Engineer: The target is a recombinase family protein from Paenibacillus: MKAMAILRDSSFESAEEQRLSITSFAQSENIKVAYWHQIFEDNYAGIYDKLPKLDAVIVTKVSRISKEVKMLDEFKKTLYKNGVKLISMFS

The starting design is an antibody Fv: VH: QVQLVQSGAEVKKPGSSVKVSCKASGGTSKFIIIHWVRQAPGQGLEWMGGIILKPRMADYNQRFKGRVTITADESTSTAYMELSSLRSEDTAVYYCARSRITYLGGNYFDYWGQGTLVTVSS VL: DIVMTQTPLSLSVTPGQPASISCRSSQSLLFTEDGNLLHWYLQKPGQSPQLLIYFASNRASGVPDRFSGSGSGTDFTLKISRVEAEDVGVYYCMQTLLEPYTFGQGTKLEIK

Predicted complex (target, then binder):
């Protein structure tokens, strides 16, 4: 399974803590994390170009993608359209 | 057979802290999350936060920010919830509950502890 | 926070009759094409909550088939086709789409 990990700094979990958590999970599940993307100022550029090459996207929790329902729904639909699974460790 | 066993009931004074334990046993699932949910007398359920045992990652309900600390000892499969600066409004039954990481996102609580009554009174 | 609203808050049912409980969320809980992050719990008197239904419509292990869940998006329903005495308690819906995870207010089911 080939994945992209998505990170977003927060007051409870830094992007580095998220990276460590995802790395540990991916190693245990024999998932290759081929791409790492940290979201700054809601910049999603470069994520969508990778989707045809992936089996999954991994986040520590769904709110790393967005807390806005509309954006979250659009993102999930795009993943589904490309046959990409969303793996959320906490949510 | 999965079981969550919690520490016993406690009586505390306002301003003090309480630490409740939750031991998970009998499970074969990797990547479990222990959540904490409280229920004041005659009231509904309120999620306080949770912790993934391995890799260790905690998350919290913002309304408890600064007062709740959730920790775990993965070697004993035990989670702990500590609530500080106790008030009479914190009198409740505190439950732990388990979920597993899923590829669909979102976690339902498949097993619950027996609950721990914490009474905060003068 | 996502607000979960249950109706009715209290329900008295004659044994053998059907019961229906509604749960409405302030936001869509649809996560994937068929994955609504809405779950149902029963808290029997003096007991911890127990899982009945996950992902809106899947019965948990050991839950009788008289319990069924349906709905999608913002509107969900728990149905009991024939209420039995052991079904007494408080029913809660819960969303796990976005933190904080939130519960409905609960629906107390009693036998008439």
């Amino acid at each position: 399974m080939k994945a992209m990990a998505i990170l977003r700094d927060s007051s409870f979990e830094s992007a580095e803590e998220q990276r460590l958590s995802i790395t540990s999970f991916a190693q245990s599940e024999n998932i290759k994390v081929a791409y790492w993307h940290q979201i700054f100022e809601d910049n999603y550029a470069g994520i969508y170009d990778k989707l045809p090459k992936l089996d999954a996207v991994i986040v520590t929790k769904v709110s790393r993608i967005s807390k806005e329902v509309k954006m979250l729904d659009e993102f999930k639909k795009t993943l589904y359209k490309n046959g990409v699974k969303l793996i959320s460790m906490f949510s | 057979q999965v079981q969550l066993v919690q520490s016993g009931a406690e009586v505390k004074k306002p301003g003090s802290s309480v630490k409740v334990s939750c031991k998970a046993s009998g499970g074969t699932s990797k990547f479990i999350i222990i959540h904490w949910v409280r229920q004041a007398p005659g009231q509904g359920l309120e999620w306080m936060g949770g912790i993934i045992l391995k890799p260790r990652m905690a998350d919290y309900n913002q309304r408890f920010k600064g007062r709740v600390t959730i920790t775990a000892d993965e070697s004993t499969s035990t989670a702990y919830m500590e609530l500080s600066s106790l008030r009479s409004e914190d009198t409740a039954v505190y439950y732990c509950a388990r979920s597993r990481i899923t590829y669909l996102g979102g976690n339902y609580f498949d097993y619950w502890g027996q609950g721990t009554l914490v009474t905060v009174s003068s | 926070d996502i607000v979960m609203t249950q109706t009715p808050l209290s329900l008295s049912v004659t044994p053998g009759q059907p019961a229906s409980i509604s749960c409405r969320s302030s936001q869509s809980l649809l996560f994937t094409e068929d994955g609504n992050l809405l779950h149902w719990y029963l808290q029997k008197p003096g007991q911890s909550p127990q899982l009945l239904i996950y992902f809106a419509s899947n019965r948990a292990s050991g839950v009788p088939d008289r319990f069924s869940g349906s709905g999608s998006g913002t509107d969900f329903t728990l149905k009991i086709s024939r209420v039995e005495a052991e079904d007494v308690g408080v029913y809660y819906c819960m969303q796990t789409l976005l933190e904080p995870y939130t519960f409905g207010q609960g629906t107390k089911l009693e036998i008439k």

How does it sit?

Analyst: Every structure here, like every gain, loss or tie, is a computational estimate rather than a measurement. Numbering is sequential along each chain; binder residues carry VH or VL, and all others are the target's.

VH Ile33, VH Ile52 and VH Met57 gather around Phe90, while VH Asp59 forms a salt bridge with Lys61. VH Phe31 and VH Ile101 cover Phe25, and VL Phe31 lies against Val62, Lys76 and Leu86.

Engineer: VH Lys30 grazes Ser28. After VH p.Lys30Asp, does predicted binding go down?

Analyst: Yes, it goes down, and no reliable pose emerges. Nearby Glu29 may repel the new negative charge.

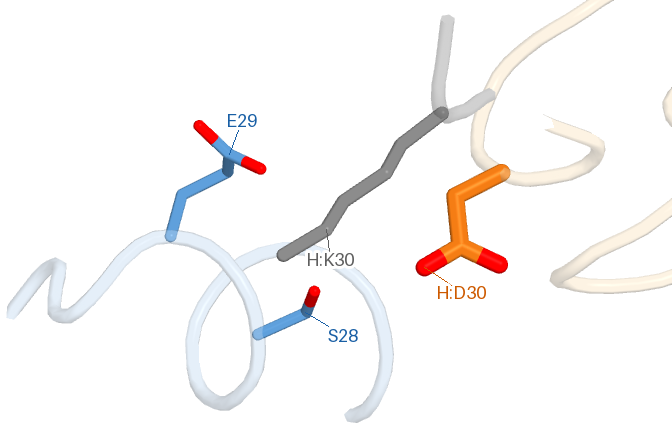
VH p.Lys30Asp overlaid on the earlier pose, with the old side chain gray, the new one orange, and target Ser28 and Glu29 blue. Only one of the repeated predictions is pictured each time, with dashes for its possible hydrogen bonds; the text follows the consensus of the predictions, so the two can differ.

Engineer: Neither VH Leu104 nor VL Thr32 keeps a steady target contact. Weaker or stronger with VH p.Leu104Asp + VL p.Thr32Ser?

Analyst: Stronger, by prediction, so this becomes the working design. Neither new residue holds a contact, but VH Tyr103 gains a hydrogen bond to Glu29 and packing against Ile87. The loops may settle differently, though neither edit can be credited alone.

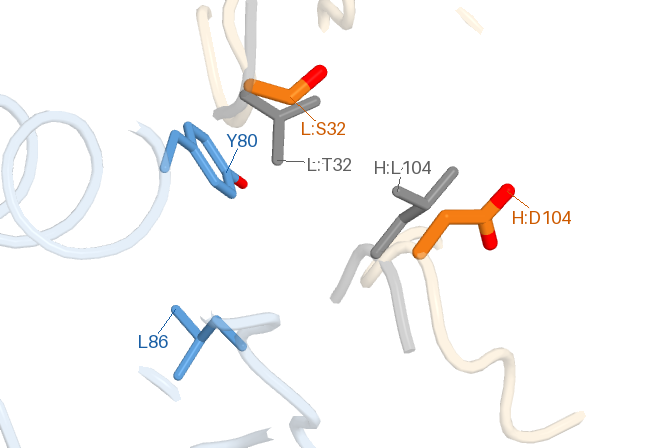
VH p.Leu104Asp + VL p.Thr32Ser, with target Tyr80 and Leu86.

Engineer: VH Ile33 touches Phe90, and VH Met57 touches Thr60 and Phe90. Does VH p.Ile33Phe + VH p.Met57Trp enhance predicted affinity?

Analyst: No, it is greatly diminished, with no dependable placement. Two larger aromatics probably overcrowd the space around Phe90.

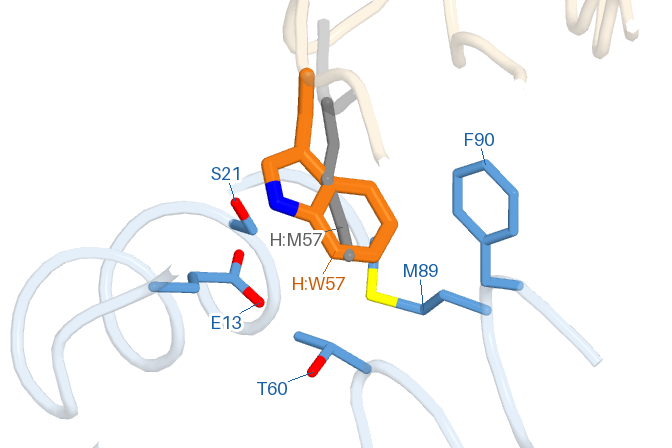
VH p.Met57Trp overlaid on the earlier pose, with target Thr60, Met89 and Phe90.

Engineer: VH Gly50 skims Phe90. VL Tyr101 rests against Phe90 and Ser91, hydrogen-bonding to the Phe90 backbone. Is VH p.Gly50Val + VL p.Tyr101Arg harmful or helpful?

Analyst: Very harmful in the model, and the pose is uncertain. Added bulk or a partly buried charge beside Phe90 could be responsible.

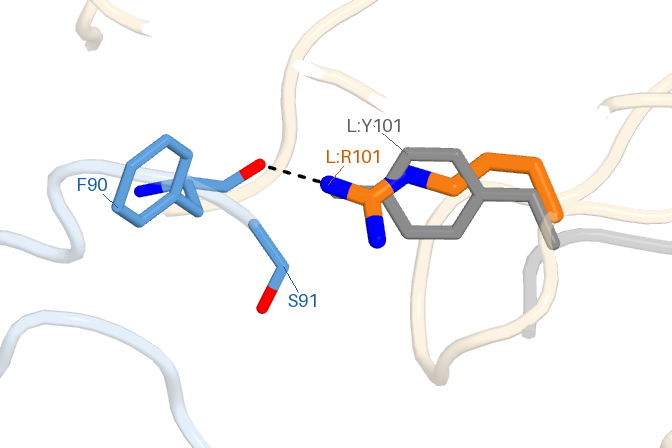
VL p.Tyr101Arg, with target Phe90 and Ser91.

Engineer: VH Ala58 and VL Asp34 have no lasting target contacts. Does VH p.Ala58Thr + VL p.Asp34Val improve or spoil binding?

Analyst: It improves predicted binding, and both edits are kept. VH Thr58 brushes Phe90, while VL Val34 finds no steady partner. Elsewhere, VH Tyr103 reaches Met1, and VH Gly105 forms a backbone-to-backbone hydrogen bond with Leu86, suggesting an indirect benefit.

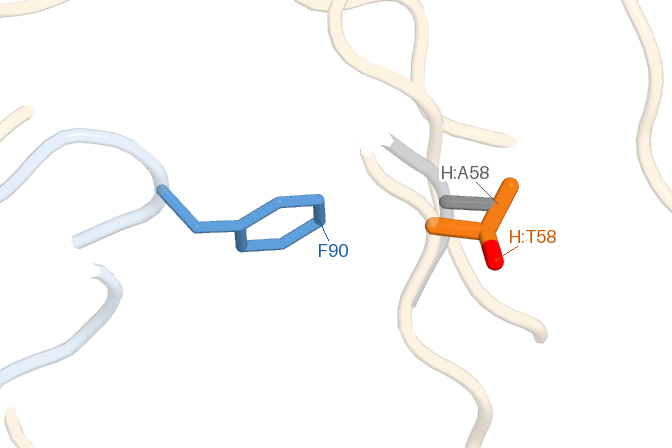
VH p.Ala58Thr, with target Phe90.

Engineer: VH His35 sits against Phe90. Does binding drop after VH p.His35Thr?

Analyst: Yes, it is predicted to drop. Threonine seems too short to reach Phe90, and the VH Gly105 bond to Leu86 also disappears.

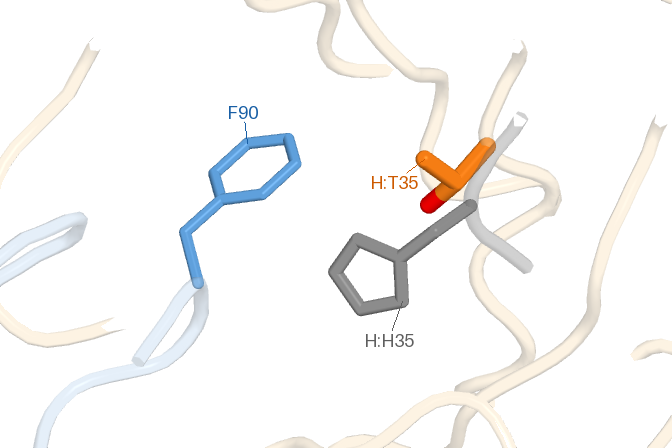
VH p.His35Thr, with target Phe90.

Engineer: VH Asp59 pairs with Lys61 and touches Phe90; VL Phe31 contacts Val62, Lys76 and Leu86. Weaker or stronger with VH p.Asp59Ile + VL p.Phe31Trp?

Analyst: Weaker, as computed. Both replacements keep those neighbours, but the salt bridge goes. VH His35 leaves Phe90, and VH Tyr103 trades Met1 and Ile87 for Phe25. The lost charge pair is a plausible cause, although tryptophan may contribute.

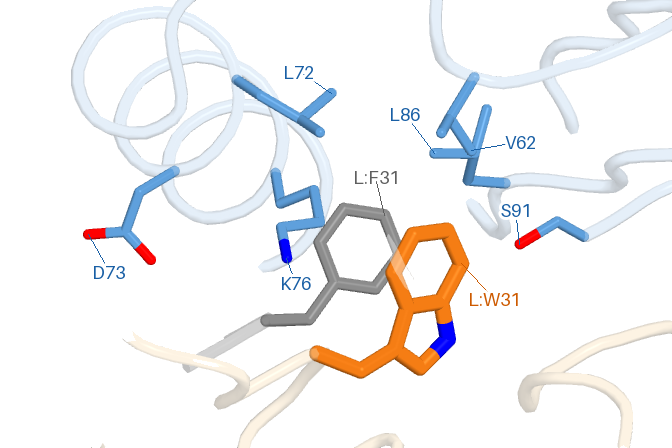
VL p.Phe31Trp, with target Val62, Lys76 and Leu86.

Engineer: VH Tyr103 touches Met1 and Ile87 and hydrogen-bonds to Glu29; VL Leu98 meets Ser63 and Lys67. Does VH p.Tyr103Leu + VL p.Leu98Phe enhance affinity over the working design?

Analyst: No, modelled affinity is diminished. VH Leu103 keeps only Ile87, while VL Phe98 adds Val62 and Leu72. That extra packing apparently cannot offset losing the tyrosine hydroxyl, the VH His35 contact, the Leu86 backbone bond and a salt bridge between VL Glu99 and Lys61.

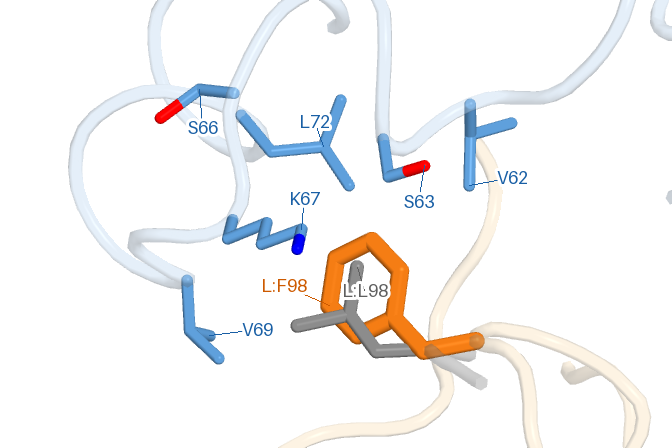
VL p.Leu98Phe, with target Val62, Ser63, Lys67 and Leu72.

Engineer: VH Asp59 still pairs with Lys61, and VH Thr102 lightly touches Ile87 and Ser88. Is VH p.Asp59Ile + VH p.Thr102Glu harmful or helpful?

Analyst: Harmful, by prediction. VH Ile59 retains only Phe90, VH Glu102 has no stable contact, and the VH His35 and VH Gly105 interactions vanish. Both mutants lacking VH Asp59 fare worse, which suggests its salt bridge matters, though neither isolates it.

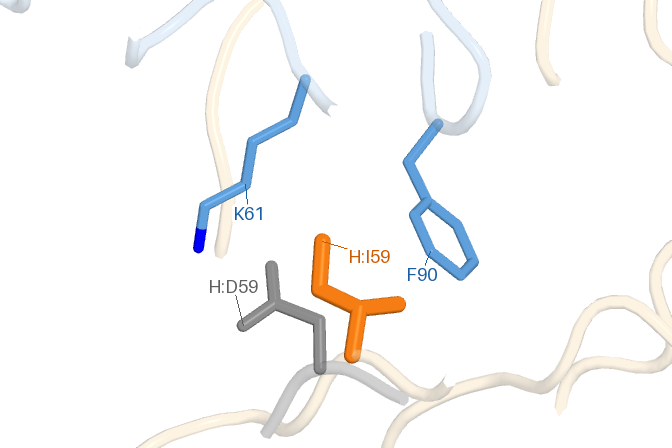
VH p.Asp59Ile, with target Lys61 and Phe90.

Engineer: VL Leu98 lies against Ser63 and Lys67. Does VL p.Leu98Tyr improve or spoil binding?

Analyst: It spoils predicted binding. Tyrosine contacts Val62 and Leu72 instead, while VH His35 loses Phe90 and VH Gly105 loses Leu86. As with phenylalanine, a ring here may nudge the whole binder out of position.

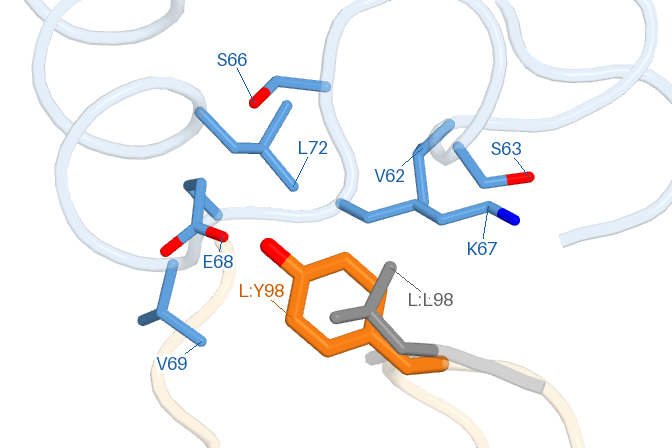
VL p.Leu98Tyr, with target Val62, Ser63, Lys67 and Leu72.

Engineer: VH Ile51 only just reaches Phe90. Does binding go down after VH p.Ile51Val?

Analyst: No, it stays about level in the model, and the edit is not kept. Valine makes the same glancing contact, so the missing carbon probably matters little. The VL Ser32 backbone gains a hydrogen bond to Asp73 without evident benefit.

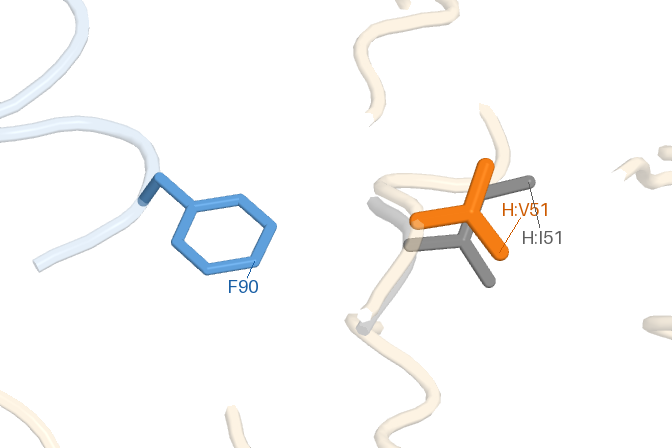
VH p.Ile51Val, with target Phe90.

Engineer: VL Gln27 leans on Val69. Weaker or stronger with VL p.Gln27Tyr?

Analyst: The prediction is weaker. Tyrosine still meets Val69, but VH Tyr103 loses Met1 and the Leu86 backbone bond breaks. The local contact does not explain this result.

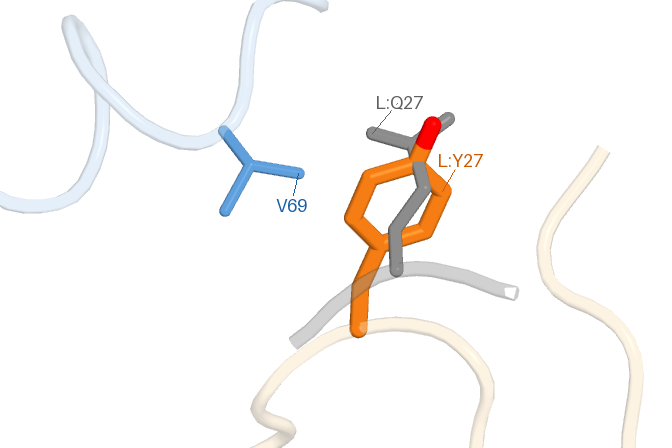
VL p.Gln27Tyr, with target Val69.

Engineer: VL Tyr101 now rests against Phe90 and Ser91. Does VL p.Tyr101Gln enhance affinity?

Analyst: No, computed affinity is comparable, and tyrosine stays. Glutamine merely grazes Ser91, so the ring seems dispensable. The earlier arginine mutant therefore more likely suffered from arginine itself or the accompanying VH Val50.

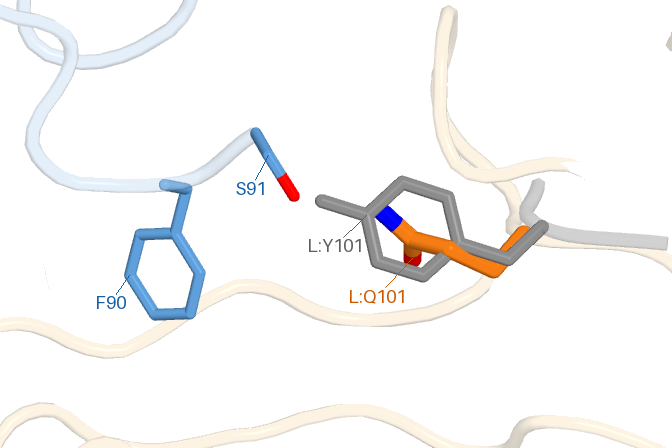
VL p.Tyr101Gln, with target Phe90 and Ser91.

Engineer: VL Glu33 lies against Tyr80. Is VL p.Glu33Gly harmful or helpful?

Analyst: Helpful, as modelled, and it joins the working design. Glycine only skims Lys76 and Tyr80, but VL Phe31 gains Leu72, and VL Ser32 hydrogen-bonds to Asp73 through both backbone and side chain. Greater flexibility, or less negative charge near Asp73, may let the loop fit this helix better.

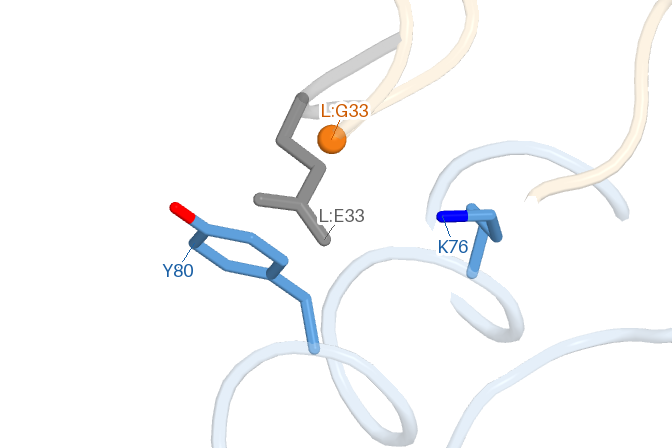
VL p.Glu33Gly, with target Lys76 and Tyr80.

Engineer: VH Pro55 contacts Phe25 and Met89. Does VH p.Pro55Ile improve or spoil binding?

Analyst: It improves predicted binding and is carried forward. Isoleucine makes only light contact with Ser21, Ser24 and Met89, while VL Tyr101 regains its hydrogen bond to the Phe90 backbone. Local packing does not explain the gain; releasing proline's backbone constraint might.

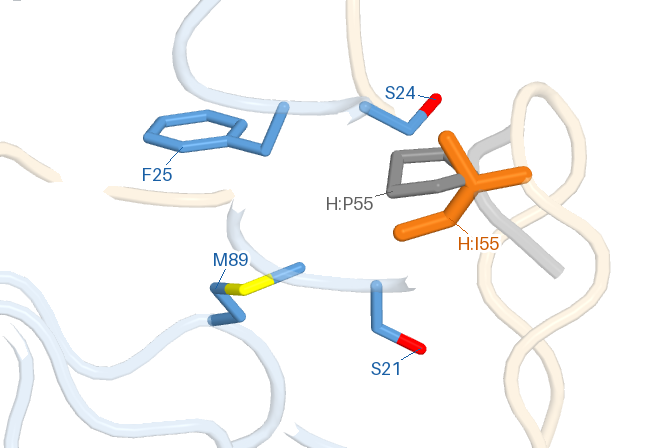
VH p.Pro55Ile, with target Ser21, Ser24, Phe25 and Met89.

Engineer: VH Ile52 touches Met89 and Phe90. Does binding fall after VH p.Ile52Met?

Analyst: No, it is predicted to stay roughly level, so isoleucine remains. Methionine keeps only Met89, and VH Tyr103 loses Met1. Meanwhile, VH Met57 gains Met89 and VH Gly106 forms a backbone hydrogen bond with Ser91, so the changes may cancel.

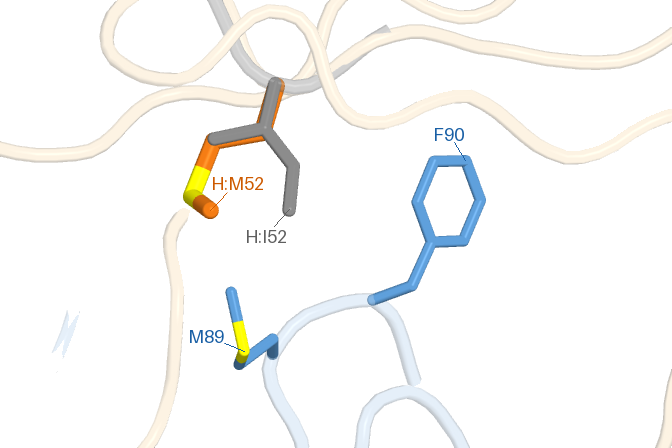
VH p.Ile52Met, with target Met89 and Phe90.

Engineer: Which design is best overall?

Analyst: The one carrying VH p.Pro55Ile + VH p.Ala58Thr + VH p.Leu104Asp + VL p.Thr32Ser + VL p.Glu33Gly + VL p.Asp34Val. It is predicted to be far better than the start, with a confidently modelled interface: VH: QVQLVQSGAEVKKPGSSVKVSCKASGGTSKFIIIHWVRQAPGQGLEWMGGIILKIRMTDYNQRFKGRVTITADESTSTAYMELSSLRSEDTAVYYCARSRITYDGGNYFDYWGQGTLVTVSS VL: DIVMTQTPLSLSVTPGQPASISCRSSQSLLFSGVGNLLHWYLQKPGQSPQLLIYFASNRASGVPDRFSGSGSGTDFTLKISRVEAEDVGVYYCMQTLLEPYTFGQGTKLEIK

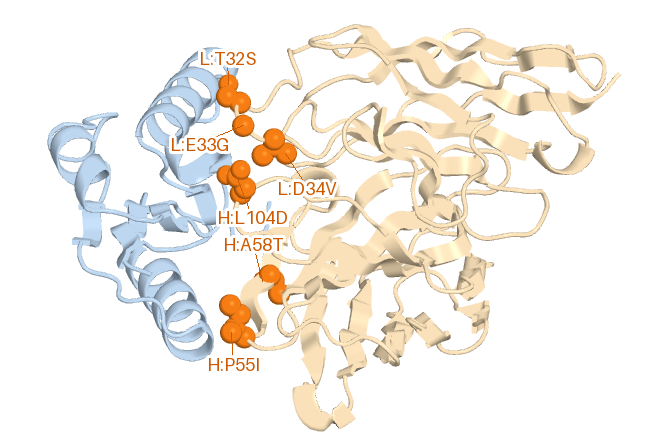
The final complex, with the target pale blue, the binder pale orange and side chains that differ from the start as orange spheres.

Engineer: What does this target want from a binder?

Analyst: The predictions favor enclosing Phe90 with the moderately sized hydrophobic side chains of VH Ile33, VH Ile52 and VH Met57, plus the ring of VH His35. Aromatics cover the flanking surfaces: VH Phe31 on Phe25, VL Phe31 on Leu72 and Leu86, and VH Tyr103 on Ile87, with a hydrogen bond to Glu29.

They also favor complementary charges. In the final model, VH Asp59 and VL Glu99 pair with Lys61, VH Lys30 with Glu29, and VH Asp104 with Lys76. Small residues at VL 32 and VL 33 suit the Asp73 helix, and isoleucine is preferred to proline at VH 55. The gains seem to come largely through better contacts at other positions.

The predictions argue against crowding Phe90, shortening VH His35, placing an acid at VH 30, or adding rings at VL 27 and VL 98. They favor preserving the backbone bond between VH Gly105 and Leu86, which several poorer mutants lose.